# Nanobody swaps against a bacterial nucleotidyltransferase domain

The target was a bacterial polymerase beta nucleotidyltransferase domain-containing protein.

Target sequence: MNKMEYRSVWDERKEEERQRRKSAIEKAELVAKVLKDKYHAKETILFGSLVSRPDFLWCGTDIDLLVKGLNSKKYFKILAEVSALAHPFQIDLIPFEKAMSPIKKRALKEGLRI

Starting nanobody, numbered sequentially along the chain: QVQLVESGGGLVQAGGSLRLSCAASGSTSSIKFRGWYRQAPGKERELVAAINVRYGIPYYADSVKGRFTISRDNAKNTVYLQMNSLKPEDTAVYYCAALVGGGLTSYWGQGTQVTVSS

This is the structural model for those sequences.
């Protein structure tokens, strides 16, 4: 009697999503360290799908950071550098001082200080 | 592929106003920023204004703050640059730009001439 062996496609997908989330958070922490150490950011808050909707990270995962104390004159230079560090994930780097109130409220309520 | 089409350039007297438009078509879902750069004769291309497409946050060069306003119409997939209090120093070719992922600029329009006479 031959028994068909299956690995659950569902179990493999869940493990891939956990590893992707773990990897994305590690990249976000690396970016936050650069922002603080090199660019003197005062505070970095991770928010968005990595924090609020972890089960839906299998496509189009963005790292959303709300950052206090960015030098606005260097914004695009900083964005280019941290985008390279975040690869393969895309990054949204949001200056706290420019963010509208709904974005600030969501990040402060749901975000992770890193 | 993303195609960008500018319009609205021209000749204007100092102190006048112009409005540039940039319509985008094609696969626009990966675009993080829309904006304008300009290049005057003998000078490097420089950022004028950009807007974050997801959060709507605008960014301006110091030389245009308070005079230029970037805005957008999501239904038309179009961004606008309202240029007020124009100076002869604003004379340049203005390029619409779309920025993707980790790149600073991934797509460019053909450019539109803005000439400000004294």
């Amino acid at each position: 009697m031959n028994k068909m062996e299956y690995r659950s496609v569902w179990d493999e997908r869940k493990e891939e999503e956990r590893q992707r989330r773990k990897s994305a958070i590690e990249k976000a922490e690396l970016v936050a360290k650069v922002l603080k150490d090199k660019y003197h950011a005062k505070e970095t808050i991770l928010f968005g799908s990595l924090v609020s909707r972890p089960d839906f990270l299998w496509c189009g995962t963005d790292i959303d950071l709300l950052v206090k104390g960015l030098n606005s004159k260097k914004y695009f230079k900083i964005l280019a550098e941290v985008s390279a560090l975040a690869h393969p994930f895309q990054i949204d780097l949001i200056p706290f001082e420019k963010a509208m109130s709904p974005i600030k409220k969501r990040a402060l309520k749901e975000g992770l200080r890193i | 592929q993303v195609q960008l089409v500018e319009s609205g350039g021209g000749l204007v007297q100092a102190g006048g106003s112009l409005r540039l438009s940039c319509a985008a078509s094609g696969s626009t879902s990966s675009i993080k920023f829309r904006g304008w750069y300009r290049q005057a004769p003998g000078k490097e291309r420089e950022l004028v204004a950009a807007i974050n497409v997801r959060y709507g946050i605008p960014y301006y060069a110091d030389s245009v703050k308070g005079r230029f306003t970037i805005s957008r119409d999501n239904a038309k997939n179009t961004v606008y640059l309202q240029m007020n209090s124009l100076k002869p120093e604003d004379t340049a070719v203005y390029y619409c730009a779309a920025l993707v992922g980790g790149g600073l600029t991934s797509y460019w329009g053909q450019g539109t001439q803005v000439t400000v006479s004294s």

All structures and effects described here came from computation, and none was measured experimentally.

## CDR2 and the target's strands

The first design combined Y55W and G102D. In CDR2, Tyr55 lay against the target's Phe47, Asp92, Ile94 and Ile103 and hydrogen-bonded to its Asp64, while Gly102 in CDR3 grazed the target's Ala80 and Ser83. The pair was predicted to bind much more weakly than the starting nanobody, which remained the reference, the best design so far. No reliable binding pose emerged. Tryptophan lacks tyrosine's hydroxyl and aspartate adds charge where there was no side chain, so either could have been responsible.

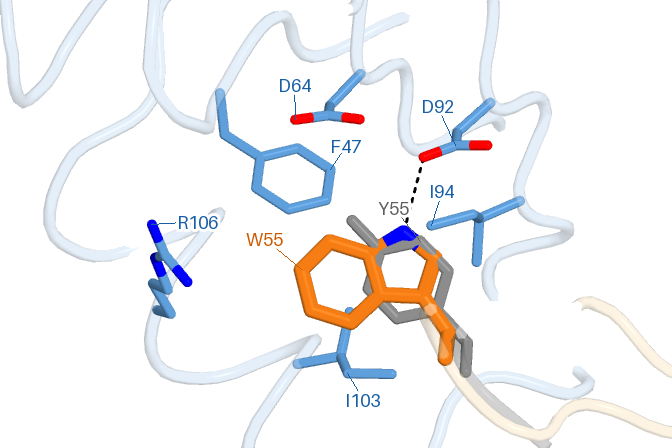
Y55W among target residues Phe47, Asp64, Asp92, Ile94 and Ile103, with the old side chain gray, the new one orange and the target's residues blue. Here and below, any dashes link polar atoms that lie close in one sampled model; the discussion ignores those that don't recur across predictions.

P58Y and Y59E altered neighbors in CDR2. Pro58 brushed the target's Lys98, and Tyr59 rested on its Tyr75, Phe76, Pro95 and Lys98. This design was a far poorer predicted binder and could not be placed with confidence. Glutamate probably made a poor substitute for a ring on this largely nonpolar surface, although the loss of proline may also have loosened the loop.

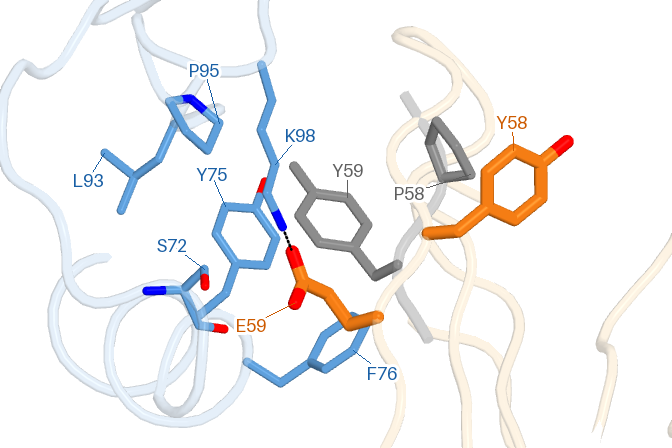
P58Y and Y59E near target residues Tyr75, Phe76, Pro95 and Lys98.

## CDR1 and its neighboring loops

The next design carried F33H, G101D and G102Y. Phe33 in CDR1 sat on a hydrophobic helical patch formed by the target's Tyr75, Phe76 and Leu79. Gly101 lightly touched the target's Ser83 and Gln90, and Gly102 its Ala80 and Ser83. The modelled interaction got much weaker, with no dependable pose. A more polar ring at 33 or crowding at 102 could explain this, but the swaps were not separated.

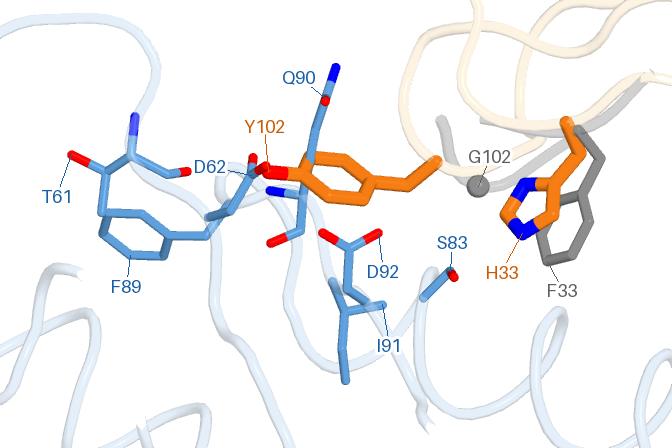
F33H and G102Y laid onto the reference pose, with target residues including Asp62, Ser83, Gln90 and Asp92.

F33I, I57R and L104K each replaced a hydrophobic residue. Phe33 covered the helical patch, Ile57 in CDR2 leaned on the target's Ile94 and Lys98, and Leu104 in CDR3 had no steady partner. Predicted binding was far worse, and the pose was uncertain. Isoleucine may have covered the patch less well, and arginine would have brought positive charge near the target's Lys98.

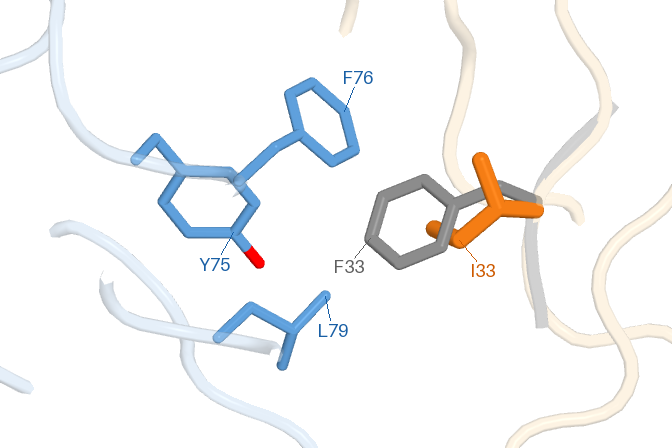
F33I laid onto the reference pose beside target residues Tyr75, Phe76 and Leu79.

K32R changed a single CDR1 residue. Lys32 formed salt bridges with the target's Asp62 and Asp92 and lay against its Gln90. The design was predicted to bind more tightly and became the reference. Arg32 kept the contacts with Asp62 and Gln90, though not the bridge to Asp92. Elsewhere, the binder's Asn52 gained a hydrogen bond to that Asp92, its Ser30 backbone bonded to Gln90, and its Leu104 reached the target's Ala84. Arginine's broader charged group probably suited this acidic site while letting nearby residues settle closer.

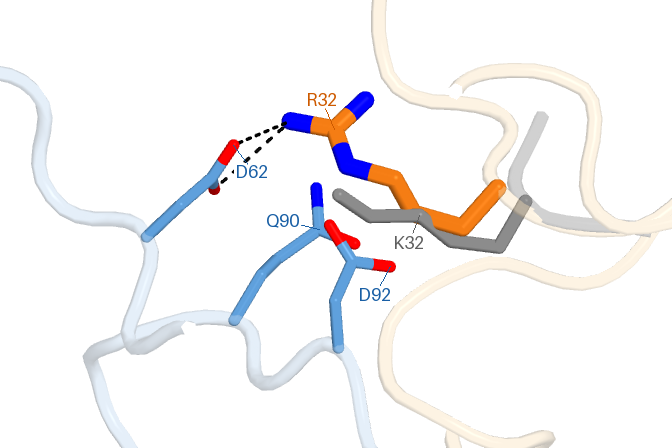
K32R beside target residues Asp62, Gln90 and Asp92.

N52W came next, at the CDR2 asparagine that now hydrogen-bonded to the target's Asp92. Its modelled interaction was much weaker than the reference's, and no convincing pose was found. The large indole probably could not fit where a small amide had met the carboxylate.

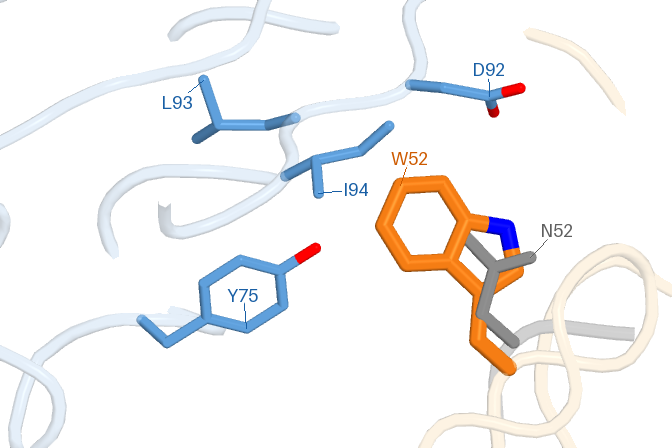
N52W near target residues Tyr75, Asp92, Leu93 and Ile94.

S30F and G101D replaced residues in CDR1 and CDR3 that both, in the reference, hydrogen-bonded to the target's Gln90 through their backbones. The result was a better predicted binder, and both swaps were carried forward. The backbone bonds survived, and the binder's Leu104 gained contact with the target's Ser83. Neither new side chain showed a contact that explained the gain. Since G101D had also been in an earlier, much poorer predicted binder, its companions there now looked the likelier cause.

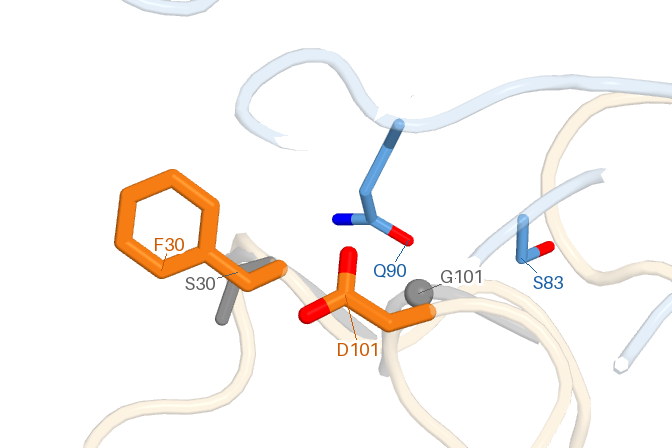
S30F and G101D with target residues Ser83 and Gln90.

## CDR3, CDR2 and the helical face

G102P was tried alone, at the glycine that skimmed the target's Leu79, Ala80 and Ser83. It was predicted to bind far more weakly. Proline did pack against Leu79, but the binder's Phe30 and Asp101 lost their backbone bonds to the target's Gln90, and its Leu104 left Ser83. Glycine probably allowed a close approach or a loop shape that proline could not match.

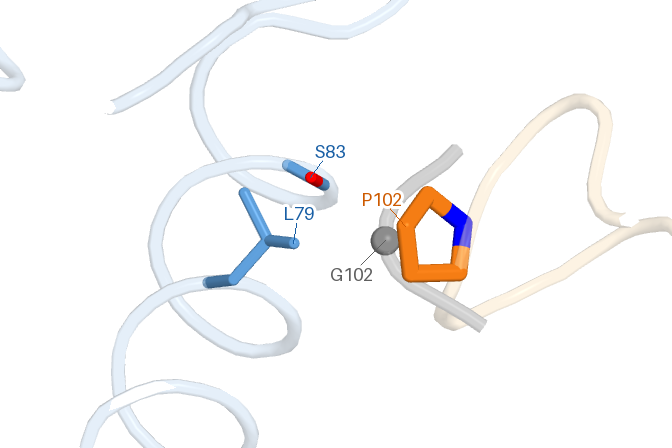
G102P beside target residues Leu79 and Ser83.

Another design joined R54P, Y55T and D101Q. Arg54 in CDR2 formed salt bridges with the target's Asp62, Asp64 and Asp92. Tyr55 occupied the site around the target's Phe47, Ile94 and Ile103, and the Asp101 backbone held the target's Gln90. The modelled interaction weakened greatly and yielded no trustworthy pose. Removing both the charge facing the acidic cluster and the adjacent ring likely cost too much, though their shares were unknown.

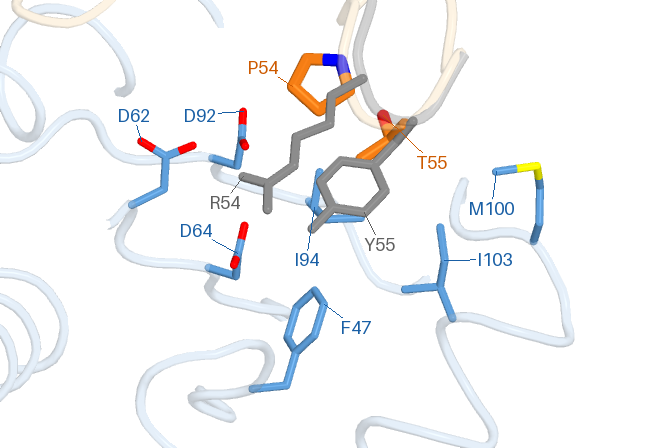
R54P and Y55T laid onto the reference pose among target residues Phe47, Asp62, Asp64, Asp92, Ile94 and Ile103.

F30V, A50W and Y59N were tested together. Phe30 bonded to the target's Gln90 through its backbone, and Ala50 in CDR2 touched the target's Phe76. Tyr59 also lay on Phe76 and its neighbors, and by now hydrogen-bonded to the target's Tyr75. This was a much poorer predicted binder, without a settled pose. Tryptophan may have crowded Phe76, while asparagine would have left much of Tyr59's surface uncovered.

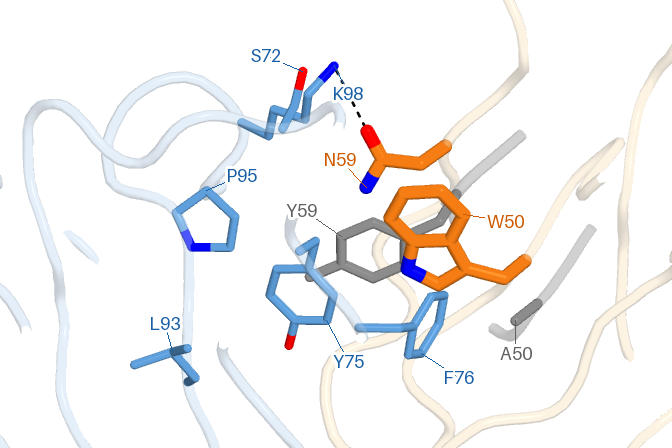
A50W and Y59N near target residues Tyr75, Phe76, Pro95 and Lys98.

F33W enlarged the CDR1 ring that rested on the target's Tyr75, Phe76 and Leu79. The design was predicted to bind worse, though the drop was less severe than the preceding ones. Trp33 touched the same residues, so the contacts did not explain the difference. The patch may simply have matched phenylalanine's size and shape better.

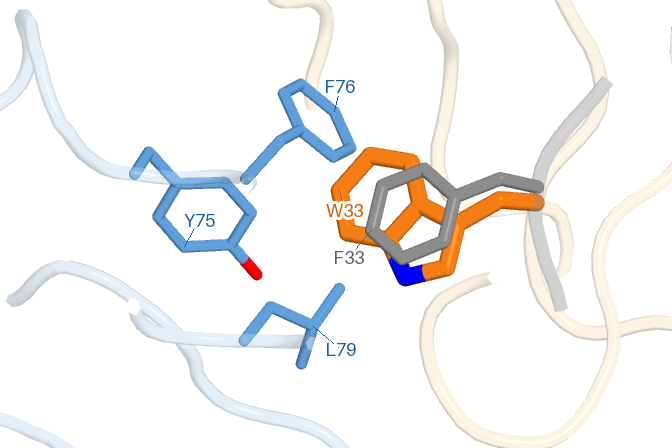
F33W against target residues Tyr75, Phe76 and Leu79.

## The Asp92 region and the edges of the interface

In the following design, F30S restored the original serine alongside N52Q and G56D. The Phe30 backbone bonded to the target's Gln90, Asn52 bonded to the target's Asp92, and Gly56 in CDR2 had no lasting contact. The modelled interaction got stronger, making this the new reference.

Ser30 and Gln52 kept those bonds, and Asp56 found no steady partner. The binder's Arg54 now packed against the target's Asp62, while the binder's Ala50 left Phe76 and its own framework Asp62 lost a salt bridge to the target's Lys73. A small shift toward the acidic cluster may have helped, but no single swap could be credited.

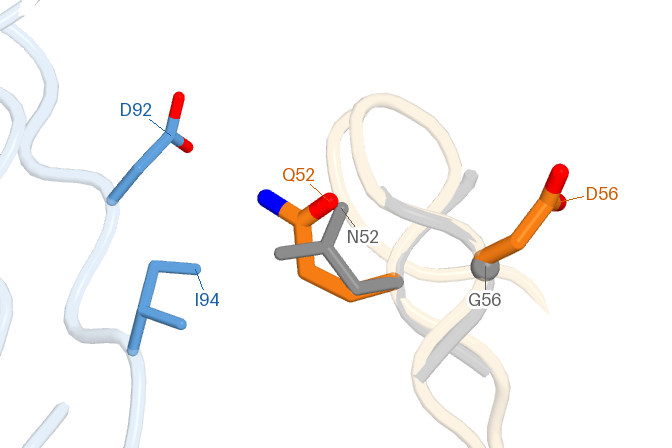
N52Q and G56D with target residues Asp92 and Ile94.

D101S and L104G shortened two CDR3 side chains. Asp101 lay against the target's Gln90 and bonded to it through the backbone, and Leu104 covered the target's Ser83 and Ala84. Predicted binding became much weaker, and the nanobody had no reliable placement. The loop probably lost its hold on this edge of the site, through either swap or both.

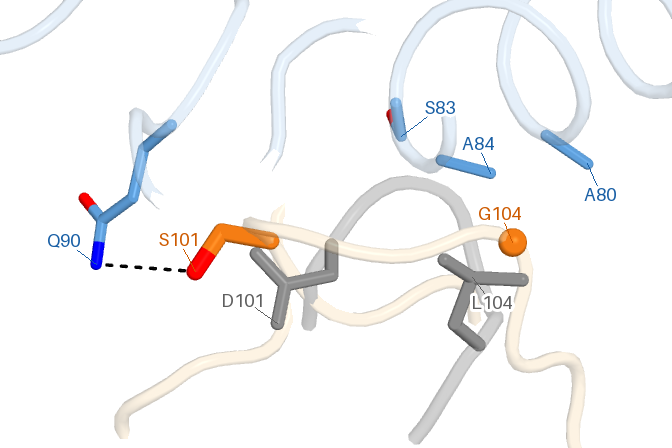
D101S and L104G near target residues Ala80, Ser83, Ala84 and Gln90.

R32Y, F33W and Y55P spanned CDR1 and CDR2. In this reference, Arg32 bridged to both Asp62 and Asp92 of the target and touched its Gln90. Phe33 lay on the helical patch, and Tyr55 packed around the target's Ile94 while bonding to its Asp64. The design was predicted to bind far worse, with no credible pose. F33W had been unfavorable alone, and losing a charge and a ring probably added to the damage.

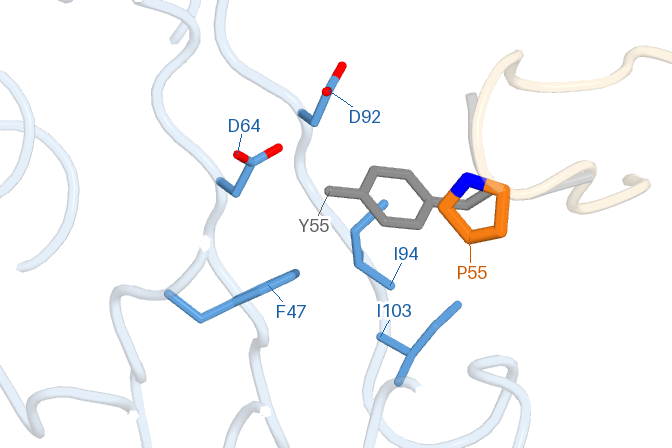
Y55P laid onto the reference pose among target residues Phe47, Asp64, Asp92, Ile94 and Ile103.

V100S and G102E changed lightly engaged CDR3 residues. Val100 grazed the target's Gln90, and Gly102 its Leu79, Ala80 and Ser83. A far poorer predicted binder resulted, again lacking a dependable pose. Glutamate may have found no room against the helix, although valine could also have been supporting the loop.

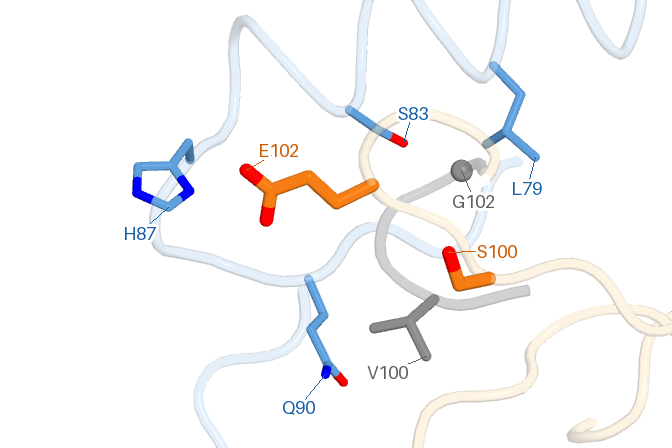
V100S and G102E near target residues Leu79, Ser83, His87 and Gln90.

G102I placed a hydrophobic side chain at the same glycine beside the target's helix, with no other swap. The modelled interaction got much weaker. Ile102 packed against the target's Leu79 and Ala80, but the binder's Ser30 and Asp101 lost their backbone bonds to Gln90, and its Leu104 lost Ser83. These losses mirrored those with proline, suggesting that added bulk here pushed the surrounding contacts apart.

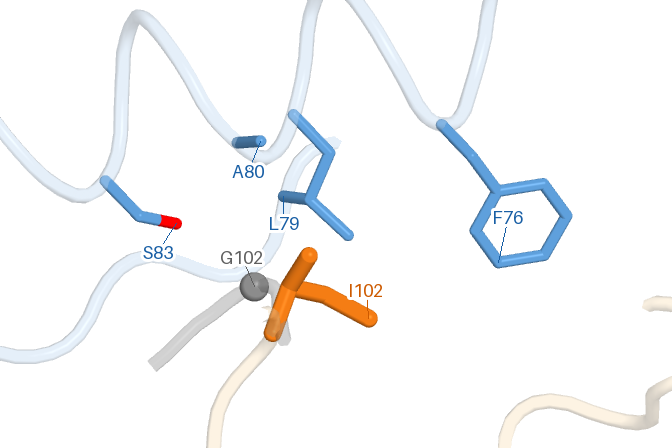
G102I beside target residues Phe76, Leu79, Ala80 and Ser83.

## CDR1 between the acidic cluster and the helical patch

R32H replaced the arginine that paired with the target's Asp62 and Asp92 and lay on its Gln90. This design was predicted to bind much more weakly. His32 touched and hydrogen-bonded to Gln90 but made neither salt bridge. The binder also lost Ser30's bond to Gln90, Gln52's bond to Asp92 and Arg54's packing against the target's Asp62. Histidine, shorter and mostly uncharged, probably could not secure the acidic cluster.

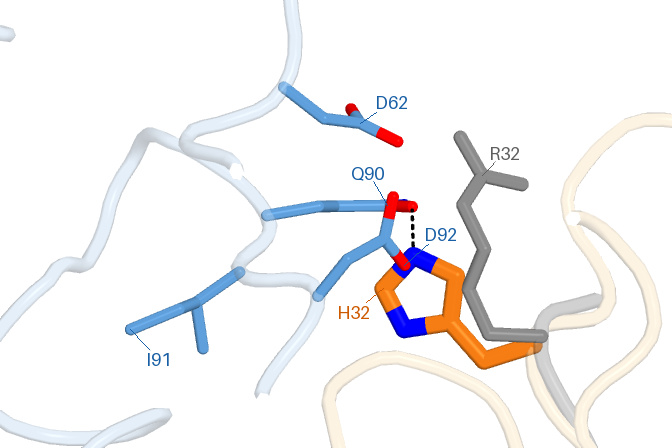
R32H with target residues Asp62, Gln90, Ile91 and Asp92.

F33N put a small amide in place of the ring on the target's Tyr75, Phe76 and Leu79. It made a much poorer predicted binder. Asn33 retained only Phe76, and the binder's Leu104 slipped off Ser83. New packing by the binder's Ala50, Gln52 and Tyr55, against the target's Phe76, Ile94 and Asp64 respectively, did not compensate. The patch apparently needed broad nonpolar cover.

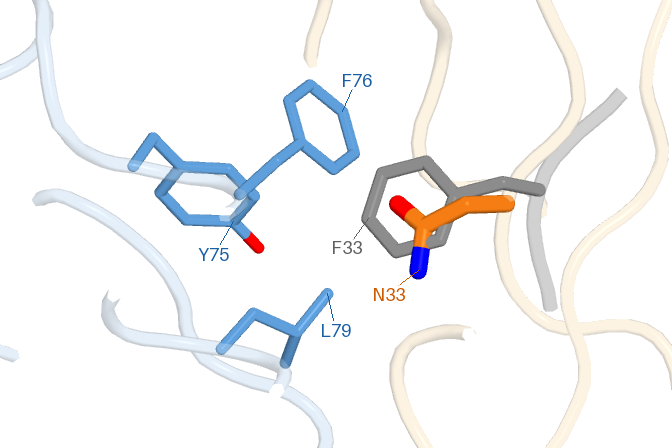
F33N beside target residues Tyr75, Phe76 and Leu79.

R32Y was then tried alone, replacing the arginine that engaged the target's Asp62, Asp92 and Gln90. Predicted binding was far worse, and no firm pose emerged. This swap could therefore have accounted by itself for the earlier result with F33W and Y55P. Like histidine, tyrosine probably lacked the long, flexible, positively charged side chain that the site favored.

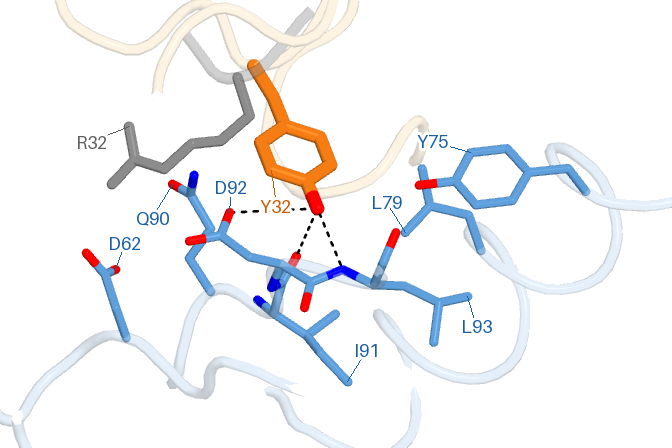
R32Y near target residues Asp62, Tyr75, Leu79, Gln90 and Asp92.

## What the target favored

The best design overall was the reference that came from F30S, N52Q and G56D. It differed from the start by K32R, N52Q, G56D and G101D, had a confidently modelled interface, and was predicted to bind much more tightly than the starting nanobody.

Final sequence: QVQLVESGGGLVQAGGSLRLSCAASGSTSSIRFRGWYRQAPGKERELVAAIQVRYDIPYYADSVKGRFTISRDNAKNTVYLQMNSLKPEDTAVYYCAALVDGGLTSYWGQGTQVTVSS

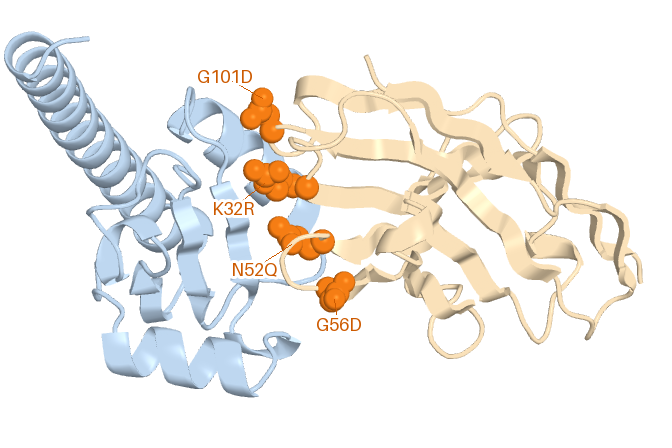
The whole final complex, with the target pale blue, the binder pale orange and the side chains that differ from the start as orange spheres.

The predictions favored long, positively charged side chains facing the target's Asp62, Asp64 and Asp92. Arginine was the best residue tried at binder position 32, with Arg54 alongside it and an amide at 52 bonding to Asp92. On the target's Tyr75, Phe76 and Leu79, they favored phenylalanine at binder position 33. The binder's Tyr55, Ile57 and Tyr59 covered the adjoining surface, with framework Leu47 on Phe76. Arg54 and those CDR2 packing residues were only ever changed in combination, so their individual importance was less certain.

At the edge of the site, the predictions favored backbone bonds from binder positions 30 and 101 to the target's Gln90, leucine at 104 against the target's Ser83 and Ala84, and glycine at 102. They argued against rings at 32, tryptophan at 52, a larger ring or a small polar residue at 33, and any of the side chains tried at 102, even those that made new contacts of their own.